Side-chain recognition between a minibinder and a SAM-dependent methyltransferase

The surface covered by the binder runs along one helix of the target, where nonpolar side chains lie among lysines and arginines. A polar loop borders one end, and aromatic residues from the helix and nearby strands mark the other. The target is a SAM-dependent methyltransferase from an unclassified Candidatus Epulonipiscium, and the binder is a helical protein of 64 residues. All structures and binding outcomes here are predictions from modelling, not measurements.

Target sequence: MTRRLLEISKLVIPMSRVADIGTDHGIIPKYLIEKNIASFVIACDINLKPLERAKKYIGNIKNIDIRQSDGLSNIIKEDNIDTIIIAGMGGHLIKTILDKNLDIVRAAKQLILSPQNAQEKVRKYLHSIGFQIDDEIFIEDMKKYYVIMQAKIGVEAYNEESHYKYGLINIRKANGDFKEFLQYRENVITCILKKVKSNNIRYEELQKELEVLKCTKSQMLWKY

Starting binder: DISAEDESEIFRILEDYFGNYLYISESELMDEIRSFVAASGDSAEEILAYFKELYSEFKRKFLP

Computed backbone of the complex, before any changes:
Amino acid sequence: MTRRLLEISKLVIPMSRVADIGTDHGIIPKYLIEKNIASFVIACDINLKPLERAKKYIGNIKNIDIRQSDGLSNIIKEDNIDTIIIAGMGGHLIKTILDKNLDIVRAAKQLILSPQNAQEKVRKYLHSIGFQIDDEIFIEDMKKYYVIMQAKIGVEAYNEESHYKYGLINIRKANGDFKEFLQYRENVITCILKKVKSNNIRYEELQKELEVLKCTKSQMLWKY
Amino acid sequence: DISAEDESEIFRILEDYFGNYLYISESELMDEIRSFVAASGDSAEEILAYFKELYSEFKRKFLP
């Protein structure tokens, strides 16, 4: 069990009914049921081959339904899903999955989202559809950085670009992995800026990003 | 001699691996650069050579 998958599992509302979208070989579904964290899990993937691998791994465990689904398209109200997990996908795809299935999304008590990219777009989208972000977890695992977002229905908006770019909760927590990430990202941006031509559109974009990043670091220093 | 547009695309591709949480695999990175090189006509050889130089440097700096 990777650190990321363990942190996702810790967020799940106890004894909830869970939909795991794009299941990773059934690892989360099996863990949630075996540890008595969830009461029922639907393990979803659009492709049959990943689902066959999940069946082998899960075996005869009851209370796991292995279901072919394009995102949430085959999740119905009668499933009584409390928790939706979407991890291992880009932020644009996560937005599309949620936006196509808002009736199911709004009926859930909790969203647990781990976008691989476009985290800013996901944060803005959640706010635009009437969700608040209750928690974020920022971790390093095997030299990769991960964001995990927990969201529920609620009115919320941030007033700083840095809050959407990097996550207000991550800024407030200011944990070691998040600080390490900001330094890593700054080093990458700085390296690129030394190499690109000044008339390159990428130059301007990176300068802007570096400004937001430095503002983010400053906010953390101010907070005690 | 690499154009500003080609330079921009090369760095965007490198960032998908080195700069965006390393969410793509090295194989996916190579697929992206191969697609760009294949679409680049007369510039293809120069683009590939520049990418290889940058990739080697970024590996040394960011993935030791």

The binder's first and third helices lie against target residues Y184 to V196, while the loop after its first helix reaches target Q116, F138 and Y145. Each variant is compared with the parent, the best design up to that point.

Variant 1. A4N makes the modelled interaction stronger. Near the start of the binder's first helix, alanine offers only a backbone hydrogen bond to target N200. Asparagine keeps it and adds a side-chain bond to N199, a plausible benefit of placing an amide beside a polar loop. Farther away, binder Y23 gains contact with target Y146. This variant becomes the parent.

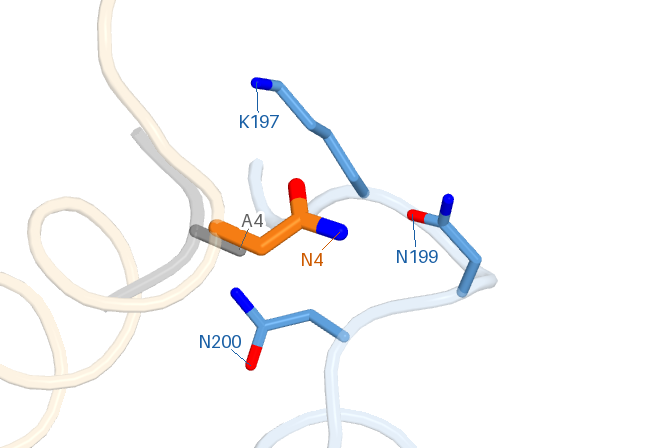
A4N beside target K197, N199 and N200, with the old side chain gray, the new one orange and target residues blue. The close-ups each come from a single predicted structure, whose polar contacts are dashed; a bond that most other predictions lack is treated as absent in the text.

Variant 2. E15N with F18Q is far less likely to bind, by the model. In the parent's first helix, E15 forms salt bridges with target R185 and R202, and the backbone of F18 bonds to Y184. The variant has no reliable docked position. Losing either the negative charge or the nonpolar ring could be responsible.

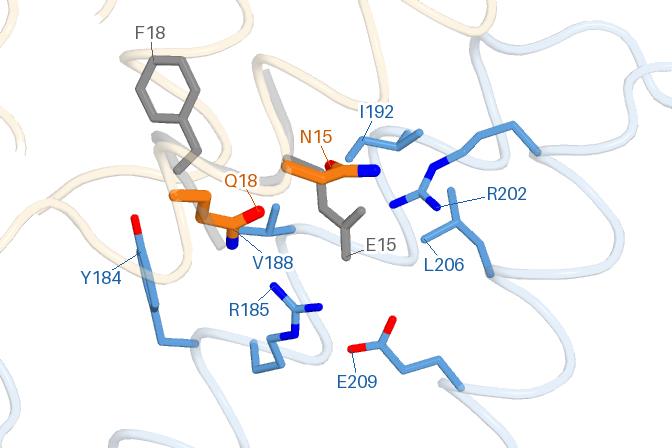
E15N and F18Q laid onto the parent's pose, near target Y184, R185, I192 and R202.

Variant 3. For F11Y with N20G, the predicted effect is strongly negative. Tyrosine rests on target I192, K195 and V196, as phenylalanine does. In the binder's loop, N20 only grazes R185, whereas glycine makes a backbone bond with Y145; neighbouring G19 loses its bond to R185. These contacts hardly explain so large a decline, though a hydroxyl on a greasy patch or a more flexible loop might be costly.

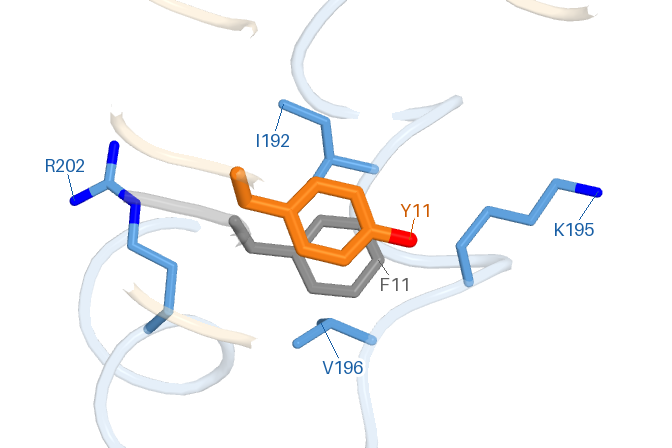
F11Y with target I192, K195, V196 and R202.

Variant 4. F11M with Y23Q is inferior by the score. Methionine preserves the packing partners of binder position 11. In the loop, glutamine still touches target Q116 and bonds to the backbone of Y145, but gives up tyrosine's packing on Y145 and Y146 and its bond to the Y146 backbone. The smaller footprint may matter, although both substitutions remove a ring.

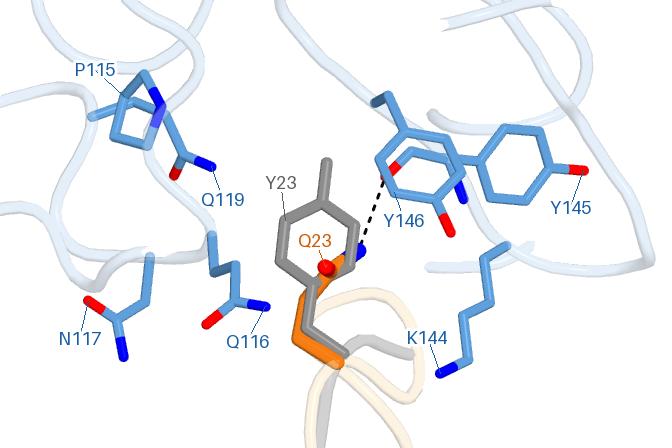
Y23Q with target Q116, K144, Y145 and Y146.

Variant 5. With F11L and F58Y, the modelled interaction gets much weaker. The parent's two phenylalanines converge on target I192 from the first and third helices, with F58 also covering C191. The variant finds no convincing placement. Shrinking one side chain or adding a hydroxyl to the other may spoil this shared nonpolar contact.

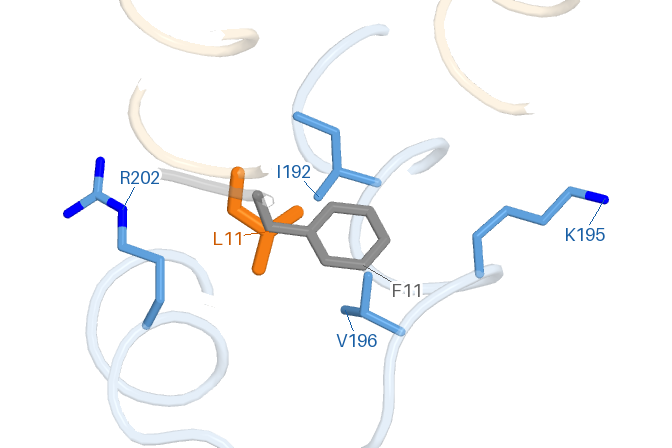
F11L near target I192, K195 and V196.

Variant 6. E7D with E57R has a large negative predicted effect. Binder E7 lies against target V196 and K197 and hydrogen-bonds to N200 and the K197 backbone, while E57, in the third helix, pairs with K195. The new binding mode is uncertain. Arginine would replace that salt bridge with repulsion, a reasonable suspect, but the shortening at position 7 accompanies it.

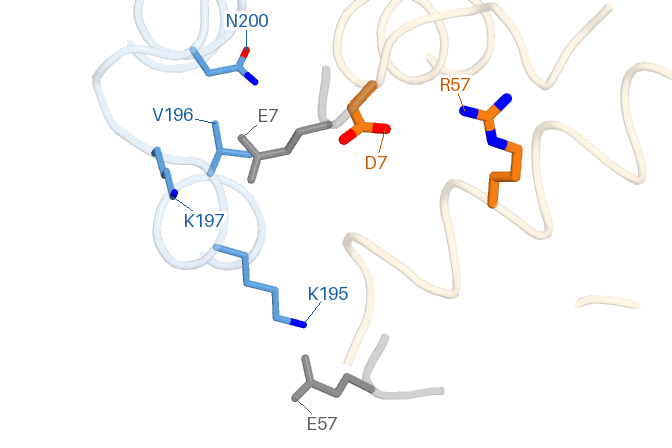
E7D and E57R near target K195, V196, K197 and N200.

Variant 7. S8N with K61I is far inferior by the score. In the parent, S8 of the first helix hydrogen-bonds to target N200, and K61 of the third only brushes C191. The model cannot place the variant with confidence, and these modest contacts leave the cause unclear.

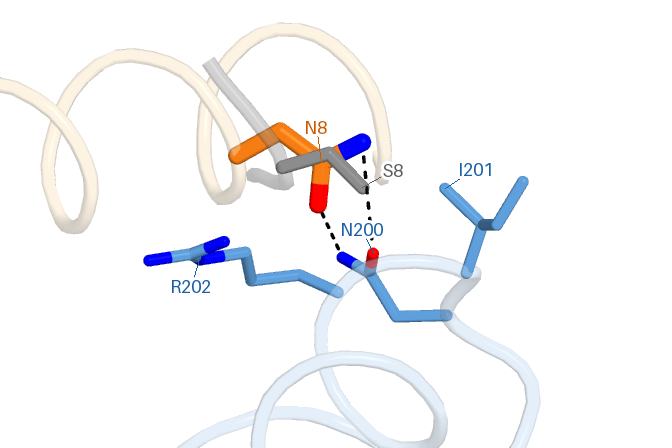
S8N beside target N200, I201 and R202.

Variant 8. S8Q with G19E makes the modelled interaction much weaker, and no dependable complex emerges. Glutamine replaces the small hydroxyl that bonds to target N200, so crowding is possible there. Binder G19 ends the first helix and bonds through its backbone to R185. Glutamate might seem a good partner for that arginine, but glycine may allow a turn or close approach that a side chain obstructs.

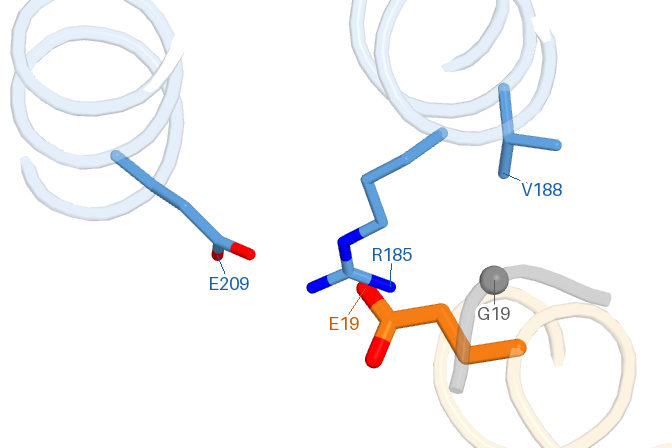
G19E laid onto the parent's pose, near target R185, V188 and E209.

Variant 9. The model rates E7D with E15A far less likely to bind. Its position on the target is unresolved. Aspartate keeps the charge at binder position 7, but alanine cannot make the salt bridges of E15 to target R185 and R202. Like variant 2, this suggests a need for the acid at 15 without isolating it.

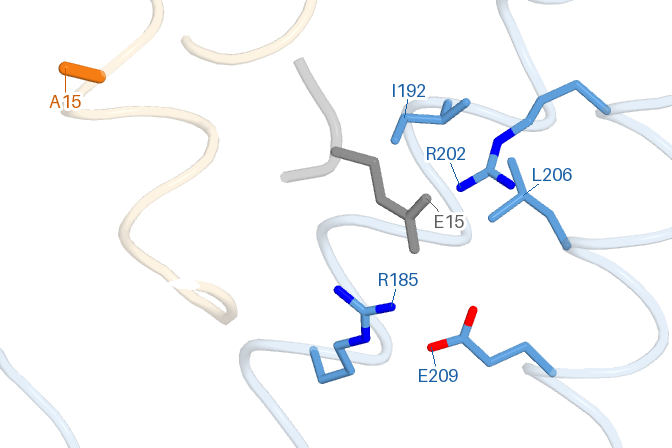
E15A laid onto the parent's pose, near target R185, I192 and R202.

Variant 10. F58I alone has a strongly negative predicted effect. The parent's ring extends from the third helix onto target C191 and I192, whereas the isoleucine variant has no reliable fit. Because both residues are hydrophobic, reach and shape probably matter here, whether for touching the target or for supporting the binder's own fold.

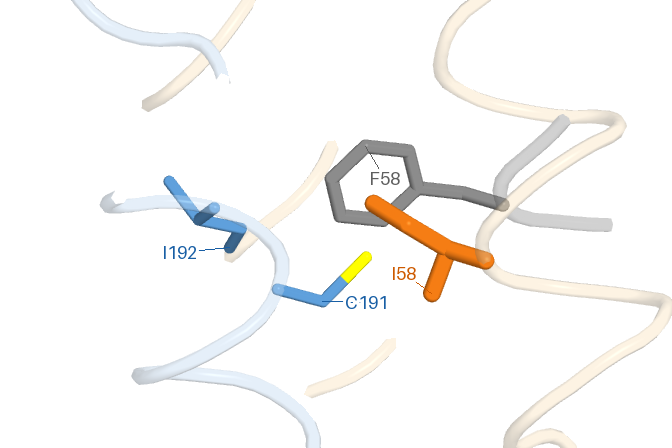
F58I beside target C191 and I192.

Variant 11. Combining F11L and F62M makes the modelled interaction far weaker. Binder F11 packs against target I192, K195 and V196, and F62, at the end of the third helix, covers Y184, N187, V188 and C191. No trustworthy arrangement is found without the two rings. F11L recurs from variant 5, raising the suspicion that leucine underfills its site.

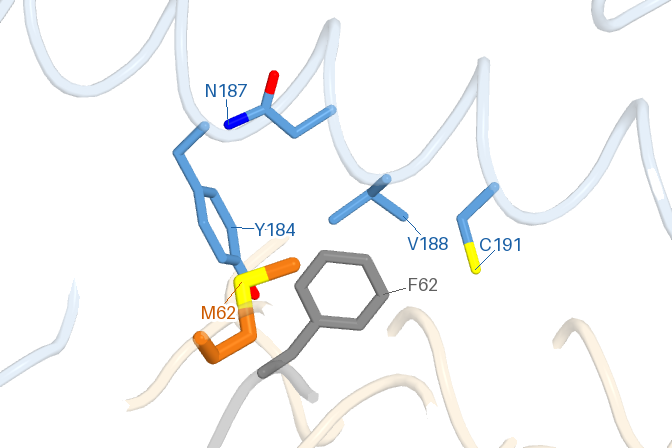
F62M with target Y184, N187, V188 and C191.

Variant 12. Y23H with F62L is superior by the score. Histidine retains packing on target Q116 and Y146 and the bond to the Y145 backbone. It adds contact with K144 but loses the Y145 packing and the Y146 backbone bond. Leucine keeps N187, V188 and C191 while releasing Y184. Binder N4 also gains a bond to the N199 backbone. Smaller side chains may settle more comfortably here, though neither can be credited separately. Both pass into the new parent.

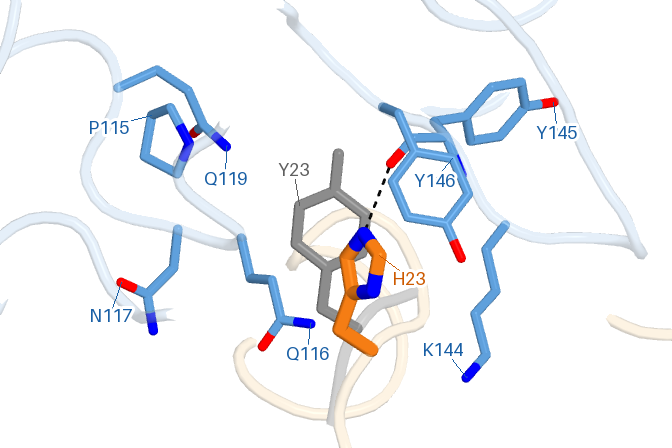
Y23H with target Q116, K144, Y145 and Y146.

Variant 13. With F18I, the modelled interaction gets weaker. Isoleucine keeps the backbone bond to target Y184 and adds packing on V188. However, binder L22 loses contact with Y184, and H23 loses both its bond to Y145 and its packing on Y146. The ring at 18 may therefore help position the following loop, a role that a local gain does not replace.

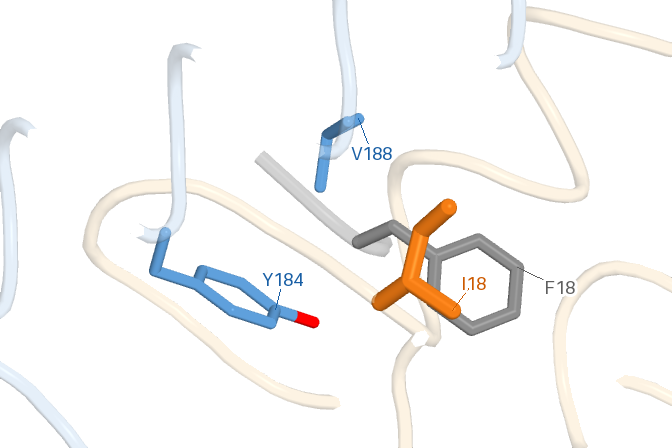
F18I beside target Y184 and V188.

Variant 14. The predicted effect of E15Q with F18D is severely negative, and the docking is uncertain. Glutamine has glutamate's length but no charge to pair with target R185 and R202. Aspartate puts a charge where the parent has a nonpolar ring, near Y184 and V188. Either could account for the result.

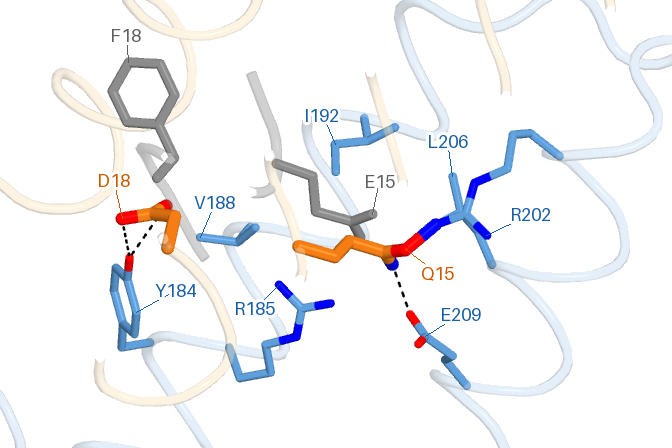
E15Q and F18D near target Y184, R185, V188 and R202.

Variant 15. E7T with F18Q is much less likely to bind, by the model, which yields no credible pose. Threonine is neutral and may be too short to reproduce the bonds from E7 to target N200 and the K197 backbone. Glutamine again removes the ring at binder position 18, so the two contributions cannot be separated.

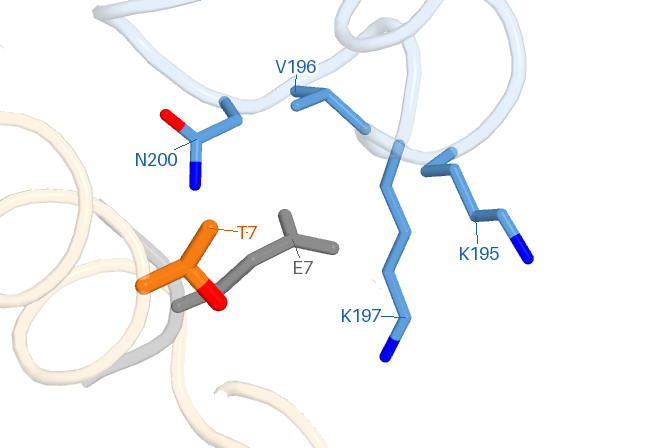
E7T near target V196, K197 and N200.

Variant 16. For E15D with Y21M, the predicted effect is positive. Aspartate keeps the salt bridge to target R185 and contact with I192; it loses R202 but also escapes the nearby negative charge of E209. In the loop, methionine matches tyrosine's packing on Q119, F138, Y145, V147 and F181 and its backbone bond with Y145. Binder R12 now touches R202, while N4 loses its bonds to N199. Less repulsion or a more adaptable fit in the aromatic pocket could explain the gain. This variant becomes the parent.

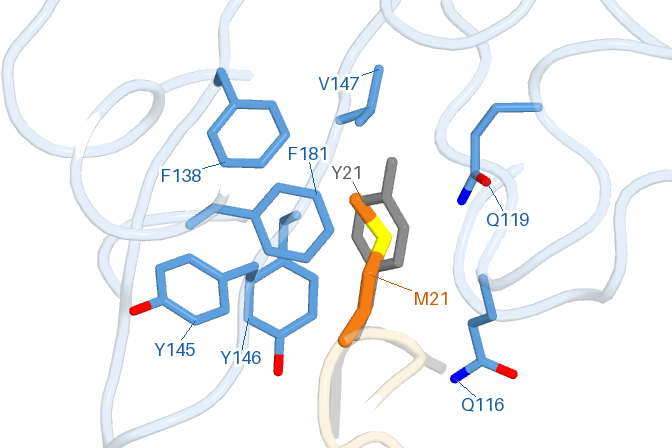
Y21M among target Q119, F138, Y145, V147 and F181.

Variant 17. N4Q with E7D leaves the modelled interaction about the same. Glutamine trades asparagine's bonds to target K197 and N200 for packing on N199 and a bond to its backbone. Aspartate loses contact with V196 but keeps glutamate's bonds to N200 and the K197 backbone. E7D is thus tolerated in this setting, which hints that its partners caused the declines in variants 6 and 9. The parent is retained.

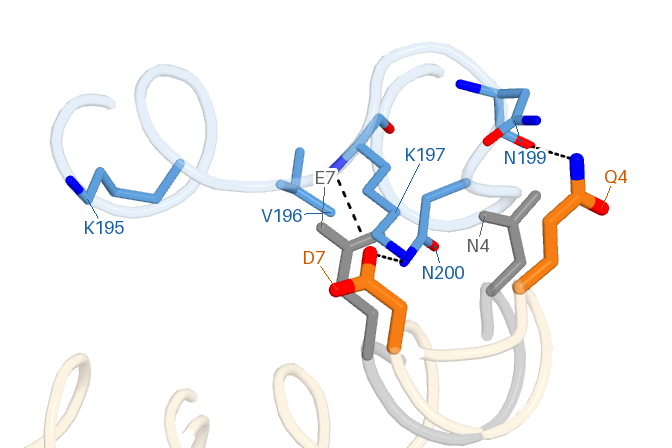
N4Q and E7D with target V196, K197, N199 and N200.

The best design is variant 16, carrying A4N, E15D, Y21M, Y23H and F62L. It is far superior to the starting binder by the score, and its interface is predicted with confidence.

Final binder: DISNEDESEIFRILDDYFGNMLHISESELMDEIRSFVAASGDSAEEILAYFKELYSEFKRKLLP

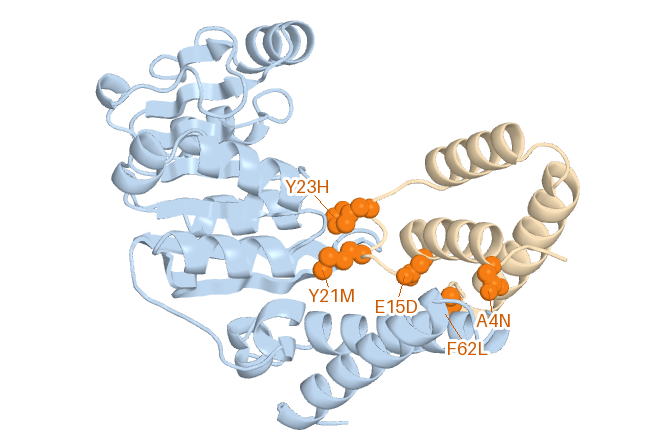
The final complex, with the target pale blue, the binder pale orange and side chains that differ from the start as orange spheres.

The predictions favor a nonpolar centre with matched polar edges. Phenylalanines at binder positions 11 and 58 cover the target's C191 to V196 stretch, and another at 18 appears to support the loop. The evidence is most direct at 18 and 58, where isoleucine alone lowers predicted binding. Methionine at 21 suits the aromatic pocket, histidine at 23 packs and hydrogen-bonds near Y145, and leucine at 62 suffices beside V188.

Around this centre, the model favors an amide at binder position 4 and acids at 7, 15 and 57, facing the target's K197 to N200 loop, R185 and K195 respectively. Retaining charge appears to matter more than length at 7 and 15. On the less certain evidence of paired substitutions, it is best to avoid neutralizing position 15, reversing the charge at 57, replacing the phenylalanine at 11, adding polarity at 18 or 58, or enlarging S8 and G19.